# Mutating a minibinder against a YbjN domain-containing protein

The target was a YbjN domain-containing protein from Bacteroidales.

Target sequence: MNLNDLMLDYLRKEGYRPDVTNFGIAFKVEGLTFLYLKDDNDDQYFRLMMPGIYDVTDDNEFAVLRALNETNGSLKVVKLYTMGEGDDRDVWVAFEILADSTPELADFVPRAISLLRAGRQDFYNRLQED

Starting binder sequence: PSEEEIELLRKALRKLGKNIIRLIGASNGKNLSEEELDKAVDNMSYEELKFVLFVATGVDSEEVSVEEINEILGR

Co-folded model of the target and the binder:
Amino acid sequence: MNLNDLMLDYLRKEGYRPDVTNFGIAFKVEGLTFLYLKDDNDDQYFRLMMPGIYDVTDDNEFAVLRALNETNGSLKVVKLYTMGEGDDRDVWVAFEILADSTPELADFVPRAISLLRAGRQDFYNRLQED
Amino acid sequence: PSEEEIELLRKALRKLGKNIIRLIGASNGKNLSEEELDKAVDNMSYEELKFVLFVATGVDSEEVSVEEINEILGR
Repeated sequence: MNLNDLMLDYLRKEGYRPDVTNFGIAFKVEGLTFLYLKDDNDDQYFRLMMPGIYDVTDDNEFAVLRALNETNGSLKVVKLYTMGEGDDRDVWVAFEILADSTPELADFVPRAISLLRAGRQDFYNRLQED
Repeated sequence: PSEEEIELLRKALRKLGKNIIRLIGASNGKNLSEEELDKAVDNMSYEELKFVLFVATGVDSEEVSVEEINEILGR
């Protein structure tokens, strides 16, 4: 089984109701949306993301980039970054690892979800600091 | 789904789903231009369009209607 099939099986076993396409899997945890994105070029690349957690504008870009740098420096494994150009810019959170050919997803996916949520929250907290 | 519903979904994705489509392209080794992104939207199936809308908005794709799409678009 490839990572996409293993992730789908894991999510269904845990009682999630994932949406599936040929490019990945989307699901919710406590109202928050997560995206597992399949990589057609690397079948050991596990990538779980939280899409578009904050819009970036010309007015907030400096504050956003500063908060991103501080959050990335304080967290294990996850990274936050801006995506897009012009008016499309927003912030994403990513958990990315190179998995074994037969990975045990139950060993790390719960922690990956927790780390992604922690990254999102830490970023928001830093934006609120005066 | 009608052709009108599909085209309305494409309009919504061009407004709200661009970064998801860019990320999908990057996973395949492609840096999509704005023109390539528009073409990618034109080539997506109904199920793919609904998936991207769900990721972009959190709205369940099985429950998306013309009325909900119009609300998302700000009409």

All structures and outcomes here were computed predictions of interface quality, untested by experiment.

## Helices 1 and 3 against the target's strands and loops

Trial 1 made S27R/F54M in the starting binder, the first parent, and gave a predicted loss. On binder helix 1, S27 had hydrogen-bonded to target R47. Arginine reached the backbone of target L37 and K38 instead, but put a positive charge beside R47. On helix 3, methionine kept F54's contacts with target D19 and A26 but lost K28. Either repulsion or poorer packing could have been responsible.

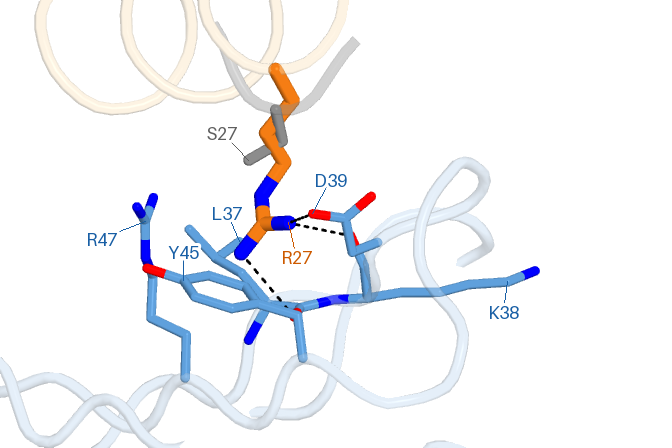
S27R near target L37, K38, D39 and R47, with the old side chain gray, the new one orange and target residues blue. Here and below, any dashes link polar atoms that lie close in one sampled model; some don't hold up in repeat predictions, and the text doesn't count them.

E34F/E48D, in trial 2, also brought a predicted loss. Replacing E34 on binder helix 2 removed a negative charge near target D88, which in principle should help. On helix 3, however, the shorter D48 still met target F23 but lacked E48's hydrogen bond to target N22. Binder R22 also lost its salt bridge to D88.

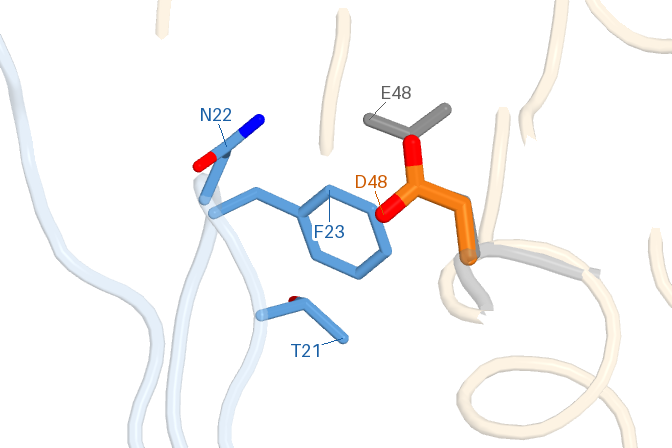
E48D beside target T21, N22 and F23.

Trial 3 combined N19G/F54S, for a predicted loss. N19, on binder helix 1, had hydrogen-bonded to target D90 and the backbone of M83, G84 and D88, bonds that glycine has no side chain to make. Serine likewise could not replace the F54 ring against target D19, A26 and K28. Two separate patches were thinned at once.

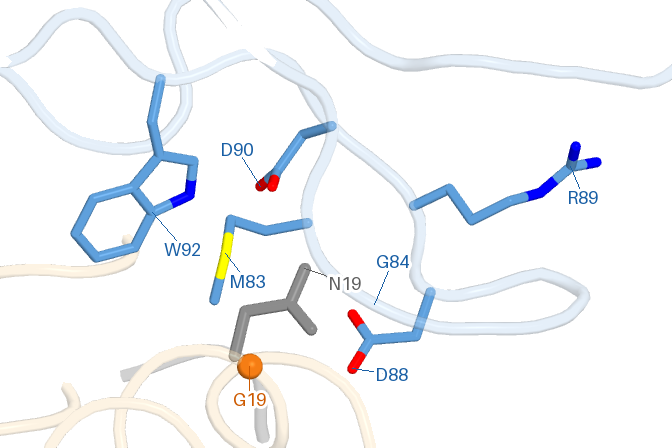
N19G among target M83, G84, D88, D90 and W92.

A large predicted loss followed I20Q/E47A in trial 4. Binder I20, on helix 1, had rested against target W92, whereas E47, on helix 3, only grazed target T21. The mutant could not be placed reliably on the target, so its contacts were unknown. A polar amide was plausibly a poor substitute for a hydrocarbon beside tryptophan.

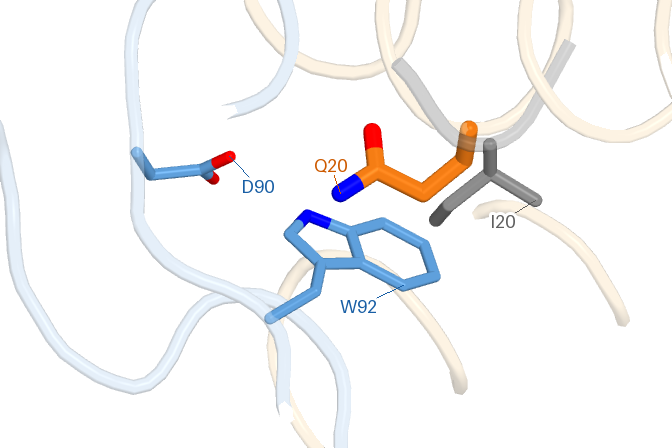
I20Q next to target D90 and W92.

Trial 5, I20Q/E47T, produced another large predicted loss, again without a dependable binding mode. The shared I20Q, at the contact with target W92, was the likelier cause, although both trials also removed binder E47 and neither isolated the glutamine.

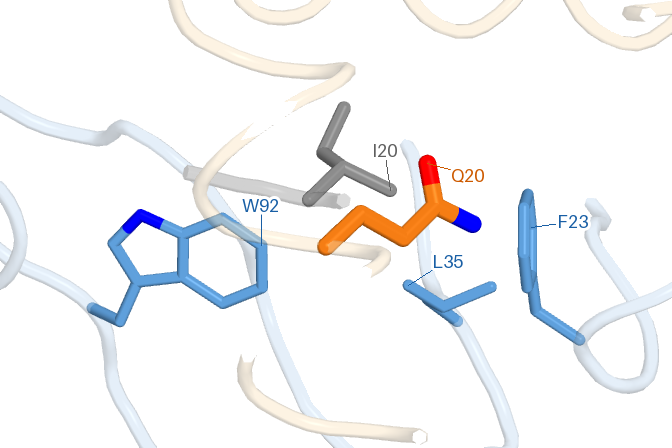
I20Q with target F23, L35 and W92.

In trial 6, N19D/E62Y led to a large predicted loss, and the binder's placement was uncertain. Binder E62, in a loop, had made no lasting target contact, which pointed toward N19D. Aspartate resembles asparagine in shape but cannot donate its hydrogen bonds, and it would bring a negative charge toward target D88 and D90.

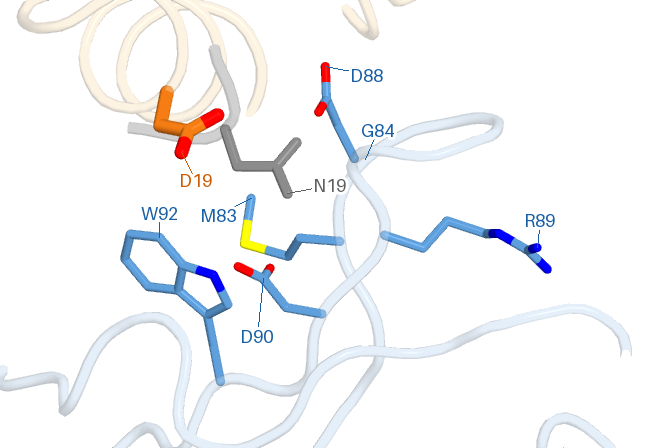
N19D facing target M83, G84, D88 and D90.

Trial 7 introduced N28Q/V55A and yielded a predicted gain, making this design the parent. On binder helix 3, alanine kept valine's contact with target L35 but gave up target P51. On helix 1, Q28 only brushed the target, much as N28 had. Other helix 1 residues added contacts: L23 with target R47, I24 with target L37, and S27 through a backbone hydrogen bond with target D40. The smaller residue at 55 may have let the binder settle differently, though neither mutation was tested alone.

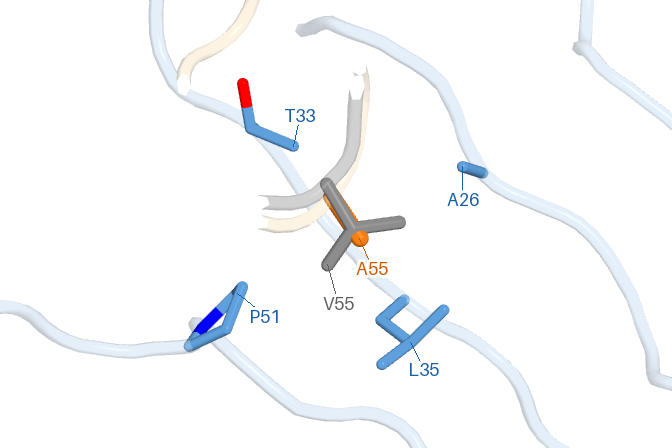
V55A beside target A26, T33, L35 and P51.

## The aromatic face of helix 3 and the polar contacts around it

With E34N/G58Q, trial 8 returned a large predicted loss. Binder N34 removed a like charge near target E85 and D88 but made no stable contact. In the loop after helix 3, the backbone of G58 had hydrogen-bonded to target K28, and glutamine lost that bond. Glycine can adopt backbone angles that strain other residues, and this loop may have needed that freedom.

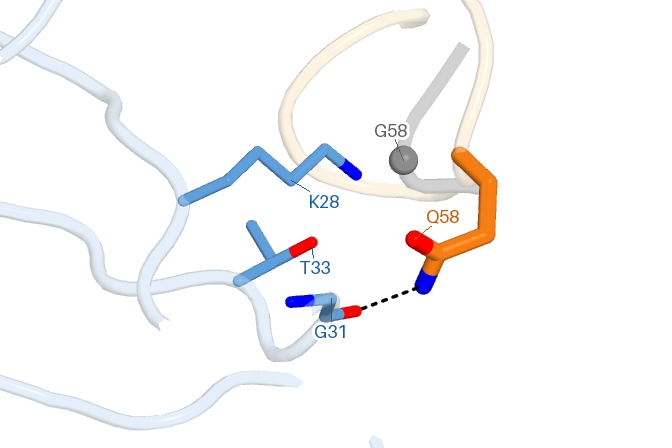
G58Q near target K28, G31 and T33.

Trial 9, N19G/Q28N, came out as a large predicted loss, leaving no trustworthy model of the complex. Q28N merely restored the starting residue at a lightly engaged position. N19G removed a side chain that bonded to target M83, D88 and D90 and lay against W92, so it was the more probable cause.

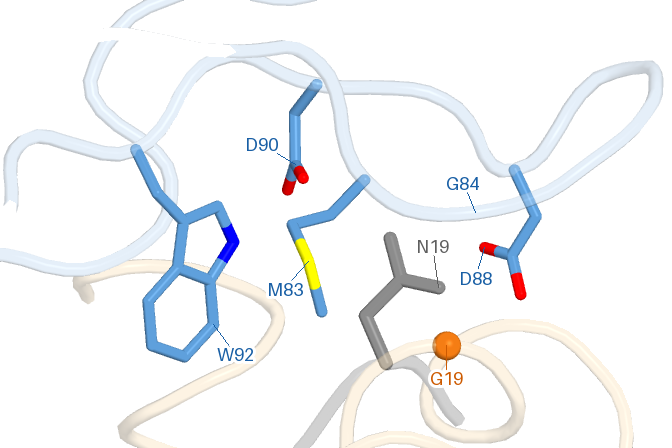
N19G with target M83, D88, D90 and W92.

F51L/F54Y caused a large predicted loss in trial 10. These helix 3 rings had covered a broad surface: F51 spanned target D19, T21, F23 through A26, L35 and L37, while F54 met target D19 and A26 through K28. The mutant's position was unresolved. Leucine offers less surface and tyrosine adds a hydroxyl that needs a partner, so even these conservative changes could have spoiled the fit.

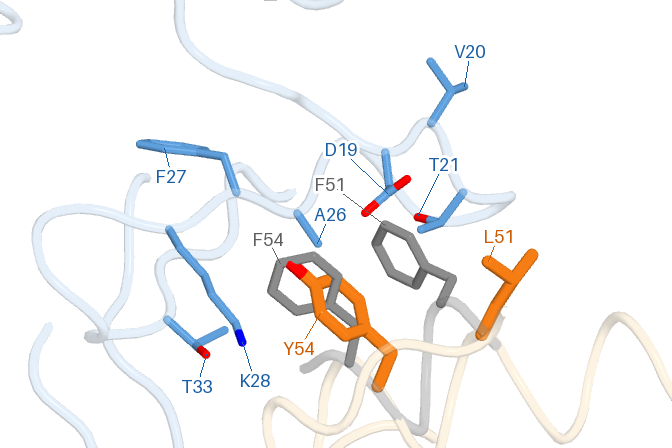
F51L/F54Y over target D19, T21, A26, F27 and K28.

Trial 11 paired Q28I/F54E, and the predicted loss was large here too, with no reliable docked arrangement. Binder Q28 had made only glancing contacts. Glutamate at 54 both removed a well-seated ring and would have set an acid near target D19, making it the stronger suspect.

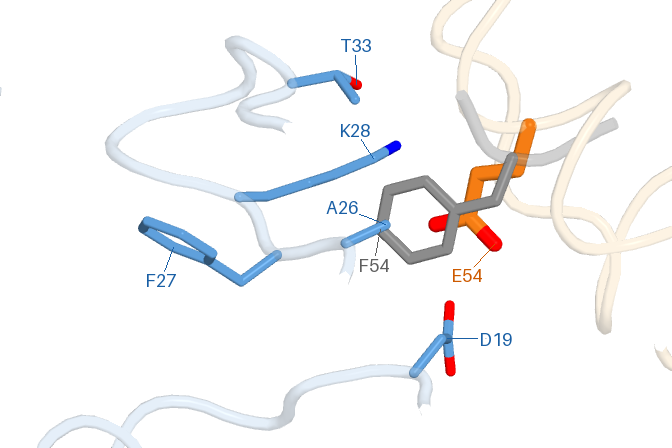
F54E by target D19, A26, F27 and K28.

The result of trial 12, E34I/F51M, was a predicted loss. Binder I34 shed the charge near the target's acidic loop and only skimmed E85. M51 retained part of the ring's footprint but no longer reached target G24, I25 or L37. A flexible hydrophobic chain apparently filled this site less well than a flat ring.

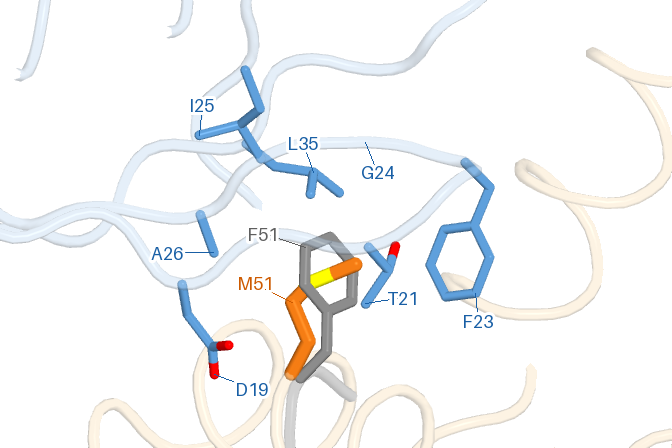
F51M against target T21, F23, G24, I25, A26 and L35.

Trial 13 tested N19Q/F51I and showed a predicted loss. Binder Q19 preserved the asparagine's hydrogen bonds and packing, whereas I51 touched only target D19, T21 and F23. That shrunken footprint offered the simplest explanation. However, binder I20 also left target W92, so the longer glutamine may have disturbed helix 1.

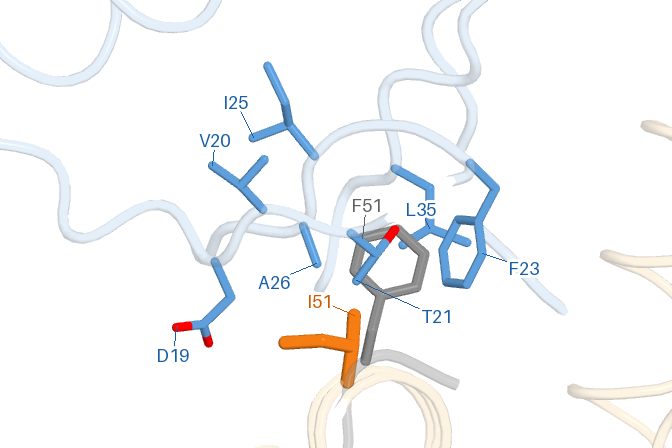
F51I amid target D19, T21, F23, A26 and L35.

For Q28R/G58A, in trial 14, the prediction was a large loss. Binder R28 gained a salt bridge to target D40 and leaned on target F23, but A58 lost the backbone hydrogen bond to target K28. Both replacements of G58 had now broken that bond and accompanied large losses, suggesting that an attractive new salt bridge could not make up for it.

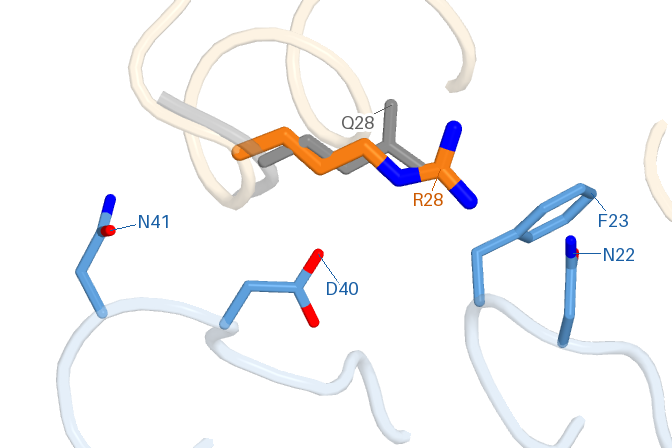
Q28R near target F23, D40 and N41.

Trial 15, E48Q/F51Y, ended in a predicted loss. Binder E48 touched target F23 in this parent but no longer bonded to target N22, and glutamine restored that bond. Y51 bonded to the backbone of target Y36 but lost contact with target D19 and L37, while helix 1 shed some packing. Accommodating the hydroxyl may have cost more than the new bonds returned.

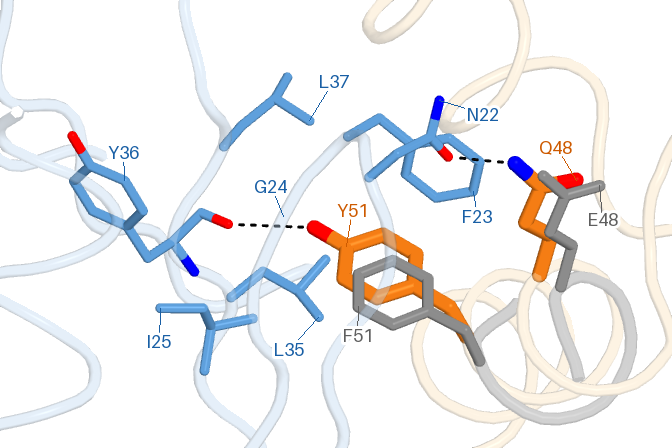
E48Q/F51Y with target N22, F23, L35, Y36 and L37.

## The patches around target W92 and F23

Trial 16 made L23A/S61P, a predicted gain that became the new parent. On binder helix 1, L23 had contacted target L37, R47, M49 and W92, and alanine kept only W92. Meanwhile, binder I20 reached target P51, and binder R22 met target G84 and regained its salt bridge to D88. In the loop, P61 lay against target D19, where serine had made no consistent contact. A reseated helix, a stiffer loop or both could explain the gain.

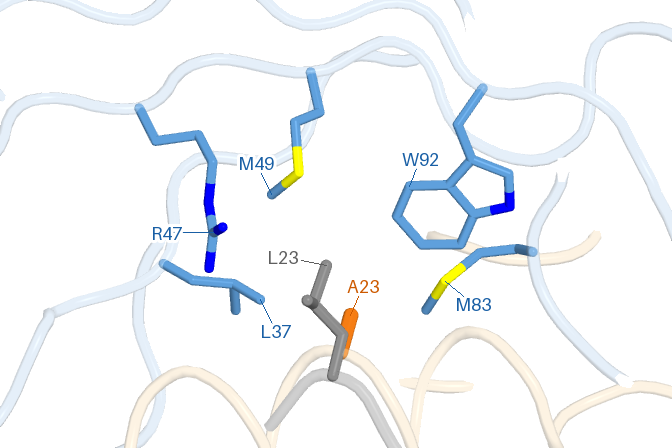
L23A among target L37, R47, M49 and W92.

M44D/E48W gave a large predicted loss in trial 17. Binder M44, in the loop before helix 3, had nestled against target F23. Aspartate, a poor partner for a hydrophobic ring, lost that contact. The bulky W48 still touched F23, as glutamate had. Farther away, binder N19 lost its bond to target M83 and binder A23 left target W92, suggesting that the disturbance spread across the interface.

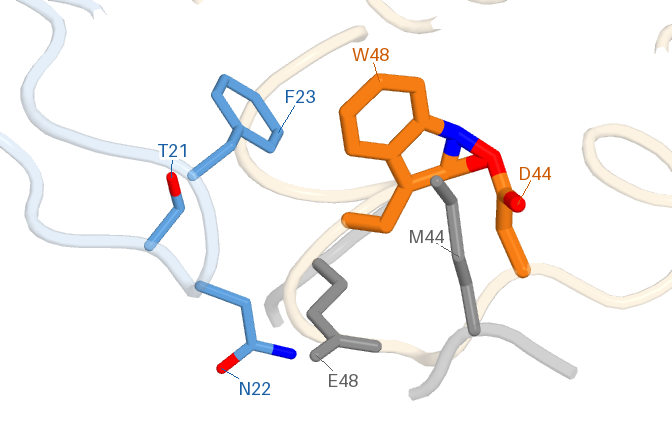
M44D/E48W beside target T21, N22 and F23.

Trial 18 brought in E48Q/E68K, a predicted gain, and both mutations were kept. Binder Q48 held its contact with target F23, added T21 and hydrogen-bonded to N22. Position 68, on helix 4, stayed clear of the target before and after. The contacts favored E48Q as the explanation and, in hindsight, F51Y as the problem in trial 15. A longer-range charge effect from K68 nevertheless remained possible.

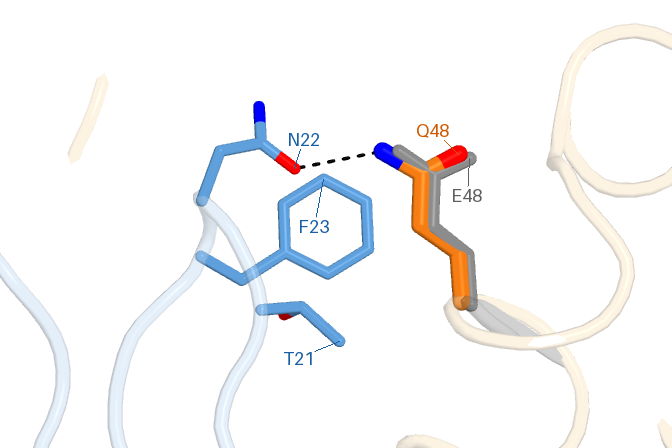
E48Q next to target T21, N22 and F23.

## The whole interface

The best design came from trial 18 and carried L23A/N28Q/E48Q/V55A/S61P/E68K. It represented a large predicted gain over the start, with a confidently modelled interface.

Final binder sequence: PSEEEIELLRKALRKLGKNIIRAIGASQGKNLSEEELDKAVDNMSYEQLKFVLFAATGVDPEEVSVEKINEILGR

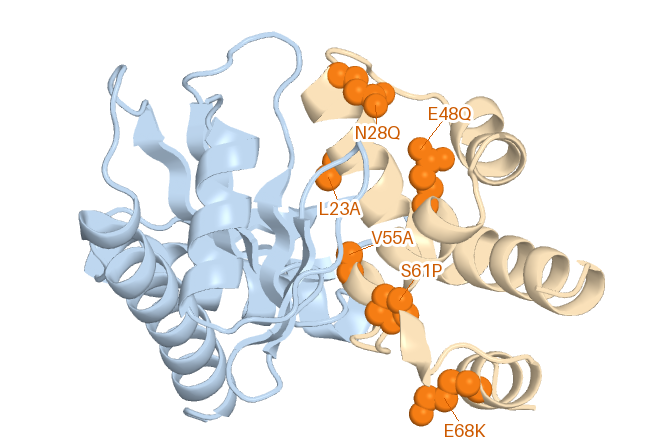
The final complex, with the target pale blue, the binder pale orange and side chains that differ from the start as orange spheres.

Because mutations always came in pairs, the preferences at individual positions were inferences. On binder helix 1, the predictions favored an amide at 19 to bond with target D90 and the nearby backbone, and hydrophobic I20 against target W92. Binder K18 and R22 supplied positive charges for target D88, while the small S27 bonded to the target's backbone at K38 and D40.

On helix 3, they favored phenylalanine at both 51 and 54, spread over the target strand around A26. Binder M44 and the neutral amide of Q48 suited the patch around target F23. In the following loop, G58 preserved the backbone bond to target K28, and P61 fitted beside target D19. Alanines at binder positions 23 and 55 each accompanied a gain, so more bulk was not always preferable.

The predictions argued against glycine or an acid at binder position 19, glutamine at 20, acids at 44 or 54, arginine beside target R47, and replacing G58 or either phenylalanine. New hydrogen bonds and salt bridges did not rescue designs that gave up those anchors.